The starting design was a 91-residue minibinder that sat with its third helix across a largely hydrophobic patch on its target, a ricin B lectin domain-containing protein from Streptomyces. Every structure here, and every gain, loss or tie in binding, was computed rather than measured.

Target sequence: MARIIRAALAMAGSVAALAGGMTTAHAADTAPLSAAPAAETVVQLQVAGSGKCLDIPGASKADGKRAQQYTCNGTNAQQWRTVPVDKSAFELRSVASGKCLEVRRESTEVRAEVGQWGCKGLKHQRWQFVLVDPVEKLFQLRPTHVKDRCLDIPGGKKDNGVLAQQWYCNQTPAQLWRITPVSPAK

Starting binder: SVVEEVIREKEEEIERLKKEGSKQAKTIIEVLRFLIEILKGIKLYPGKDGETIVIMRVHTRVAVFTAKNPEDMRHDLKDYLTLAIILKDHQ

The two are predicted to dock like this:
Amino acid sequence: MARIIRAALAMAGSVAALAGGMTTAHAADTAPLSAAPAAETVVQLQVAGSGKCLDIPGASKADGKRAQQYTCNGTNAQQWRTVPVDKSAFELRSVASGKCLEVRRESTEVRAEVGQWGCKGLKHQRWQFVLVDPVEKLFQLRPTHVKDRCLDIPGGKKDNGVLAQQWYCNQTPAQLWRITPVSPAK
Amino acid sequence: SVVEEVIREKEEEIERLKKEGSKQAKTIIEVLRFLIEILKGIKLYPGKDGETIVIMRVHTRVAVFTAKNPEDMRHDLKDYLTLAIILKDHQ
């Protein structure tokens, strides 16, 4: 039997999401289905070059903690809530801390640090997911405050603990990310 | 409408990919067909101040959002279709 997962999105001044069907709506009114968190899909982000996952060391809750690659282990430190936002972008919120993945200090430069910080709704905390390989589900993750920048593992290094950075978009395996849901469908 | 424009764009991309004939092109075509079916199932309702309420069903999941104008709708659709691709084989 198929399970129905109902998603509701509430945005300030935009949408009222309600449980239930549309059975009593006026021609102009719509009763959205009940709130389920399906619109905020939790994912793992696995870089193609090393096969490792984007990780917050120690599942830290601290602002400024830099993101790293680490052997995929299914923990909250490696789980990211995808939150749709305006302008064809997502926030990536660490499940462990609730904080947003960001480019530090809104830097536009290559080699800029990438880490978590309290969510502020700013462009350097928003990411476009650009599909590059639909078979392997590989995406570029582009911060929205700048052009031609991608989330990258420096030098295509494969070691645990290598810190993620902002780099030129070059479509190498060091900056292509497999995005996989971690919760069961339904 | 914006939804019809997006469908047409994806149909045109399918036609270009059919000319390639590769295994990769075939898989991309299947993804595009999946997205077109989602787009065809969209329901639109008027909201406040010229806004549009969009109801999108992805298999067993439903997304509801409000688009302030056609440009915002195109951007919002891109986000939710991206999530649909991520979820496609994980039901």

On that helix, binder Thr82, Leu83 and Ile86 covered a surface that included target Phe90, Phe129 and Phe139. To either side, binder His75 hydrogen-bonded to target Ser88, and binder Asp89 formed a salt bridge with target Lys137. The binder's second helix leaned on the target loop carrying Pro134 and Val135.

The first round tried Val62Leu in the binder's third strand, and the predicted verdict on binding was steady. Valine had grazed target Leu33, whereas leucine met target Val15 in a shifted pose. The new contact brought no clear advantage, so the starting design remained the running best.

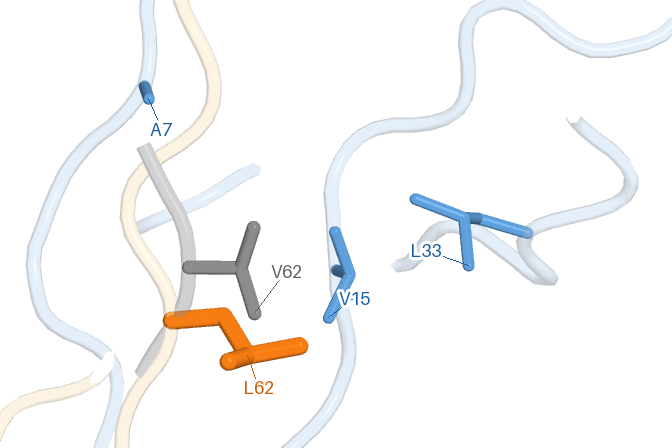
Binder Val62Leu, with the old side chain gray, the new one orange, and target Ala7, Val15 and Leu33 blue. In every panel, a dashed line is a polar contact in that particular model; only those that persist from model to model count as bonds in the text.

According to the prediction, the Val62Ala+His75Phe+Asp79Phe variant bound worse than the running best. It could not be placed reliably on the target and was dropped. Binder His75 and Asp79 had hydrogen-bonded to target Ser88 and the Ala89 backbone, respectively. Phenylalanine side chains cannot do that, a plausible cost, although no mutation was tested alone.

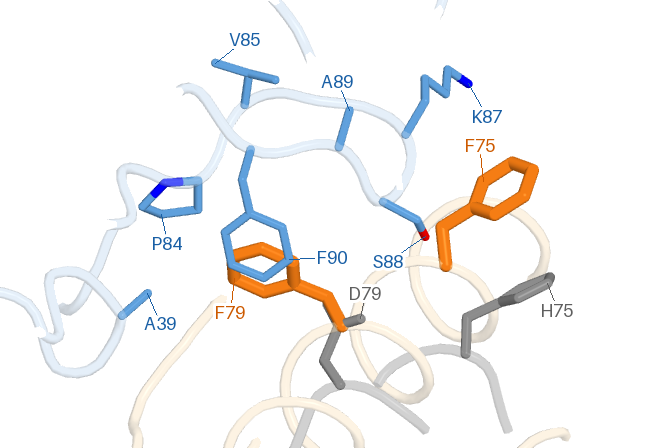
Binder His75Phe+Asp79Phe, with target Lys87, Ser88, Ala89 and Phe90.

Per the model, Thr27Ala probably enhanced recognition of the target. In the binder's second helix, threonine had rested against target Val135, while alanine only brushed Pro134 and Val135. Perhaps a smaller, nonpolar, helix-favoring residue let the binder settle more comfortably beside this loop. The mutation was kept.

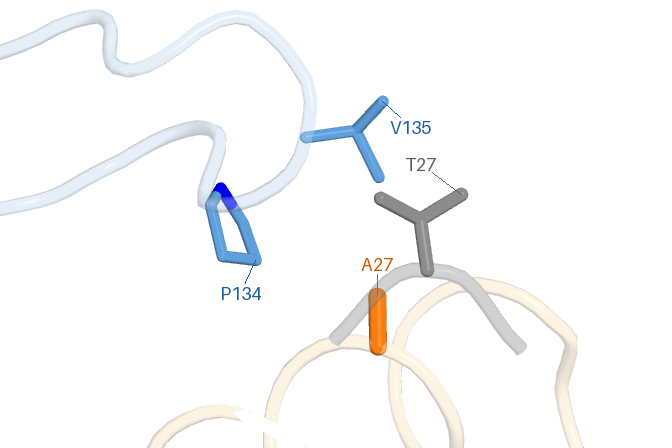
Binder Thr27Ala, with target Pro134 and Val135.

Carrying Arg57Glu+His75Met+Ile86Met, the binder was predicted to bind far more weakly than the running best. No dependable pose emerged, and the set was discarded. Binder Arg57 had lacked a stable partner, but His75 had hydrogen-bonded to target Ser88, and binder Ile86 had nestled among target Phe129, Phe139, Ile179 and Pro181. Losing either that bond or that branched shape might explain the drop.

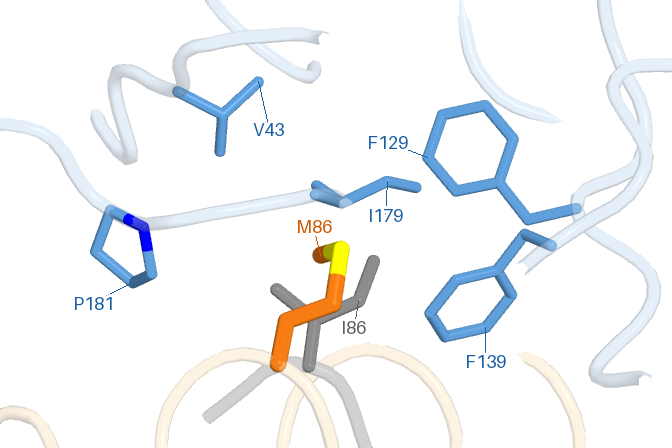
Binder Ile86Met, with target Phe129, Phe139, Ile179 and Pro181.

For Leu83Phe, the computed verdict was that binding worsened sharply. Leucine in the binder's third helix had lain against target Phe90, and the variant had no trustworthy placement. A rigid aromatic ring may have been too bulky for this spot, so leucine stayed.

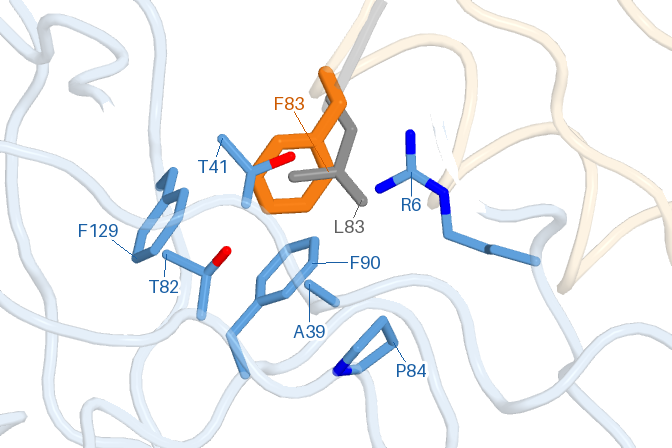
Binder Leu83Phe, with target Thr41, Pro84, Phe90 and Phe129.

The prediction had the Ile28Met variant binding far better than the running best. Isoleucine in the second helix had touched target Pro134, and methionine reached Leu131 as well. As the pose adjusted, binder Val31 also met target Leu131, and binder Lys23 and Ala27 closed onto target Val135. The longer, flexible side chain seemed to seat the helix more fully on this nonpolar surface, and it was carried forward.

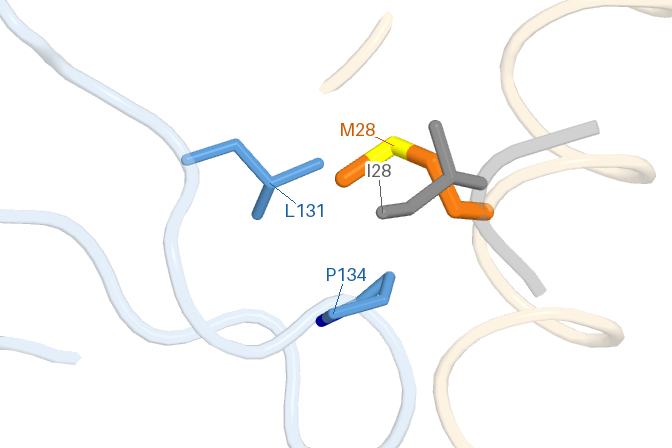
Binder Ile28Met, with target Leu131 and Pro134.

In the model, Gly47Gln+Asp76Lys+Asp79Ala probably improved recognition. Binder Gln47 skimmed target Ala19 and Gly20, while binder position 76 had no lasting contact before or after. At binder position 79, alanine gave up the hydrogen bond to target Ala89 but stayed against Ser88 and Phe90, and binder His75 gained a backbone hydrogen bond to target Ser88. Removing a charge beside an aromatic ring may have helped, but the credit could not be divided. All three were retained.

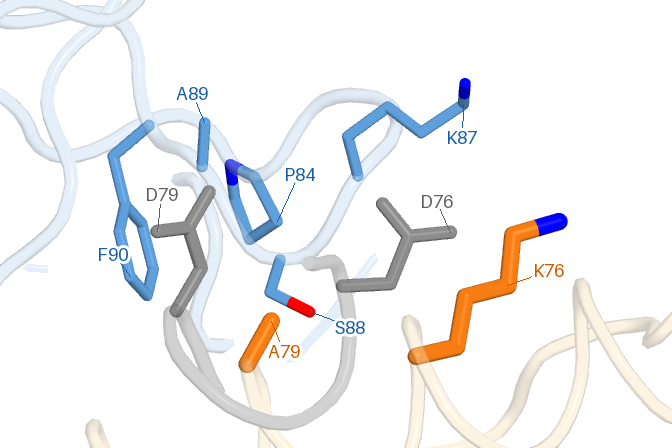
Binder Asp76Lys+Asp79Ala, with target Lys87, Ser88, Ala89 and Phe90.

With Val31Ile+Ile53Val+Leu83Met, modelled binding was essentially unchanged from the running best. Binder residue 31 traded target Leu131 for Pro134, and binder residue 53 still had no regular partner. Binder Met83 added target Thr41 and Thr82, but the binder's own Thr82 and Ile85 lost target Phe90 and Leu131, respectively. Gains and losses may have cancelled, and the set was left behind.

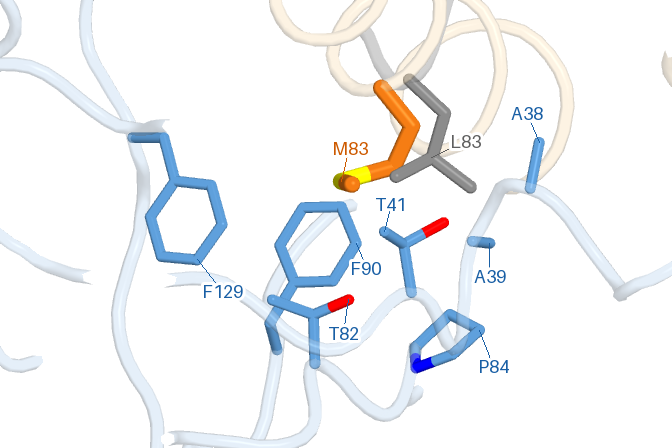
Binder Leu83Met, with target Ala38, Thr41, Thr82 and Phe90.

For Leu83Met alone, the predicted verdict was steady binding. Methionine kept target Phe90 and exchanged Ala38 for Thr41, while binder Ala79 slipped off target Ser88. A flexible chain apparently fitted where phenylalanine had not, but the running best kept its leucine.

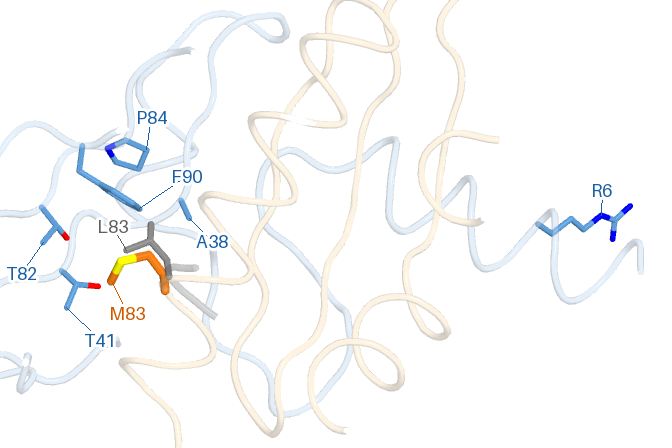
Binder Leu83Met, with target Ala38, Thr41, Pro84 and Phe90.

According to the prediction, Met28Val+Thr60Ile+Thr66Leu bound worse than the running best. Binder positions 60 and 66 had no persistent contacts in either form. Binder Val28 held target Pro134 but lost Leu131, and its helix neighbors Lys23, Ala27 and Val31 lost contacts too. That suggested a need for methionine's reach, without isolating it, and none of the mutations was kept.

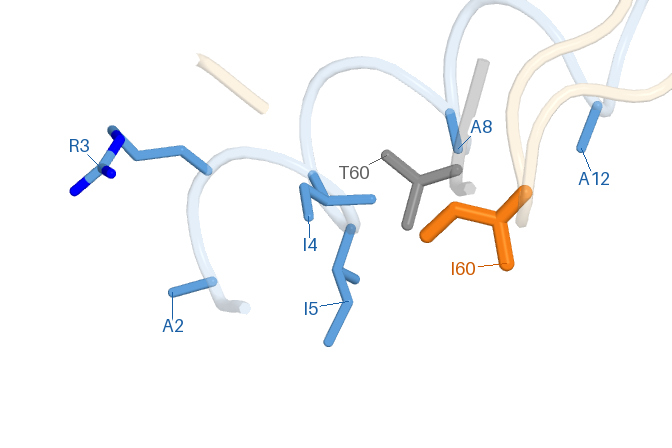
Binder Thr60Ile, with target Arg3, Ile4, Ile5 and Ala8.

Per the model, Ala63Tyr probably left recognition as it was. Alanine in the binder's third strand had made no consistent contact, and tyrosine only grazed target Ala38, Ala39 and Thr41. It was not adopted.

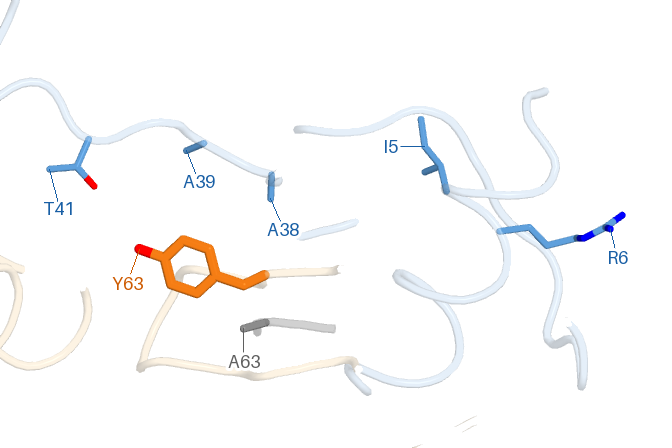
Binder Ala63Tyr, with target Ala38, Ala39 and Thr41.

Carrying Ala63Phe, the binder improved on the running best in predicted binding. The ring made only glancing contact with target Thr41, which hardly explained the gain. However, the pose shifted, bringing binder Tyr45 onto target Met11 and binder Ile53 onto target Ala7 and Met11. The benefit may therefore have been indirect, though why tyrosine's extra hydroxyl mattered was unclear. Phenylalanine was carried forward.

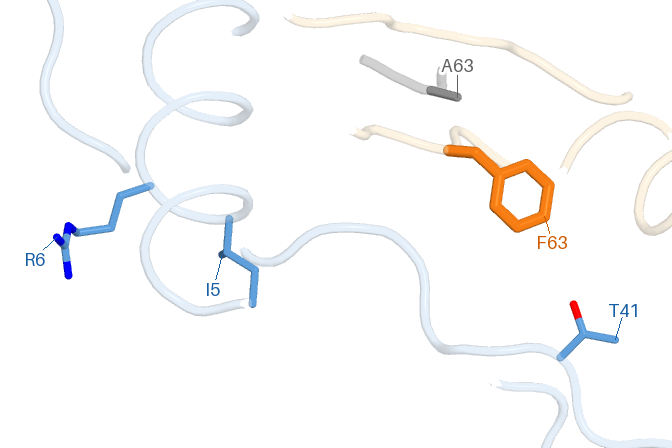
Binder Ala63Phe, with target Ile5, Arg6 and Thr41.

The computed verdict on Lys23Val+Ala27Arg+Phe63Val was much weaker binding. In a different pose, binder Val23 scarcely reached target Val135, where lysine had rested, and binder Val63 lost the light touch on target Thr41. Binder Arg27 stayed against target Pro134 and Val135 and even hydrogen-bonded to the Pro134 backbone. Its bulk, or either valine, might have unsettled the fit, and the set was rejected.

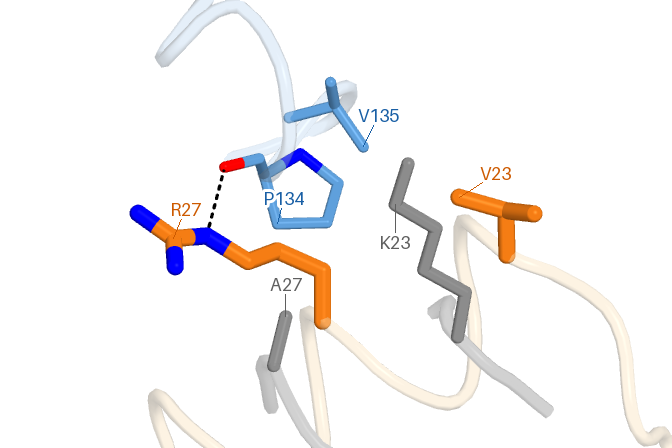
Binder Lys23Val+Ala27Arg, with target Pro134 and Val135.

By the prediction, the Thr66Ile variant bound about as well as the running best. Threonine in the binder's third strand had by now come against target Ile4, and isoleucine held no stable contact. That interaction seemed dispensable, but threonine stayed.

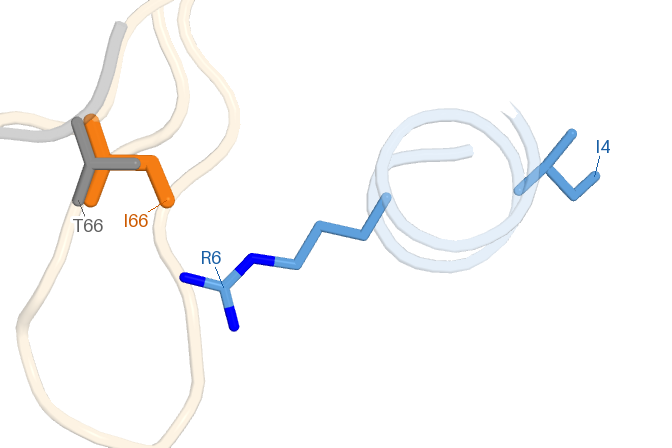
Binder Thr66Ile, with target Ile4 and Arg6.

In the model, Gln47Ala probably left recognition intact. Glutamine in the binder's first strand had only brushed target Met11, and alanine found no lasting partner, so there was presumably little to lose. Glutamine remained.

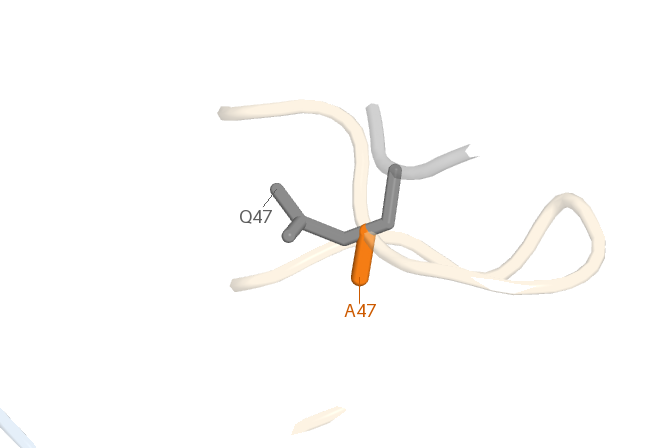
Binder Gln47Ala, with the old binder laid onto the new pose and no target residue near enough to draw.

The best design overall carried Thr27Ala+Ile28Met+Gly47Gln+Ala63Phe+Asp76Lys+Asp79Ala. It was predicted to bind far better than the start, with a confidently modelled interface.

Final binder: SVVEEVIREKEEEIERLKKEGSKQAKAMIEVLRFLIEILKGIKLYPQKDGETIVIMRVHTRVFVFTAKNPEDMRHKLKAYLTLAIILKDHQ

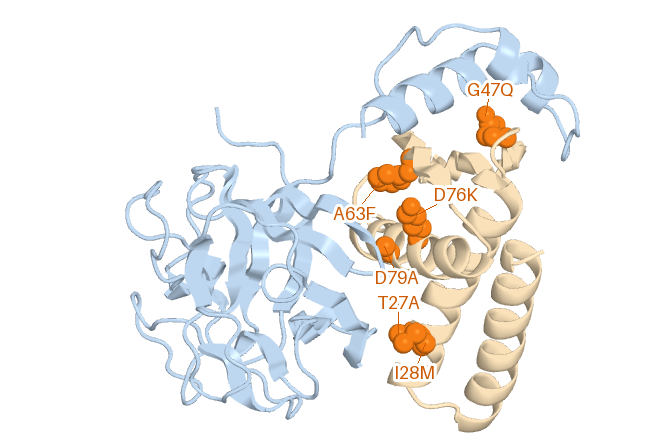
The whole final complex, with the target pale blue, the binder pale orange, and side chains that differ from the start as orange spheres.

The predictions favored a binder whose third helix laid aliphatic side chains on the target's aromatic patch: binder Leu83, or methionine, on target Phe90, and binder Ile86 among target Phe129, Phe139, Ile179 and Pro181. The best design flanked these with polar links, from binder His75 to target Ser88 and from binder Asp89 to target Lys137, and had a small alanine at binder position 79.

On the binder's second helix, the predictions favored a small residue at 27 and a long, flexible, nonpolar one at 28, spanning target Leu131 and Pro134. They also favored phenylalanine at binder position 63, with the binder's strands against the target's N-terminal helix and binder Asp49 and Glu51 paired with target Arg3. They argued most directly against phenylalanine at binder position 83 and, from combined mutations only, against replacing binder His75 or Ile86, shortening Met28, or putting bulky residues at 27 or 79.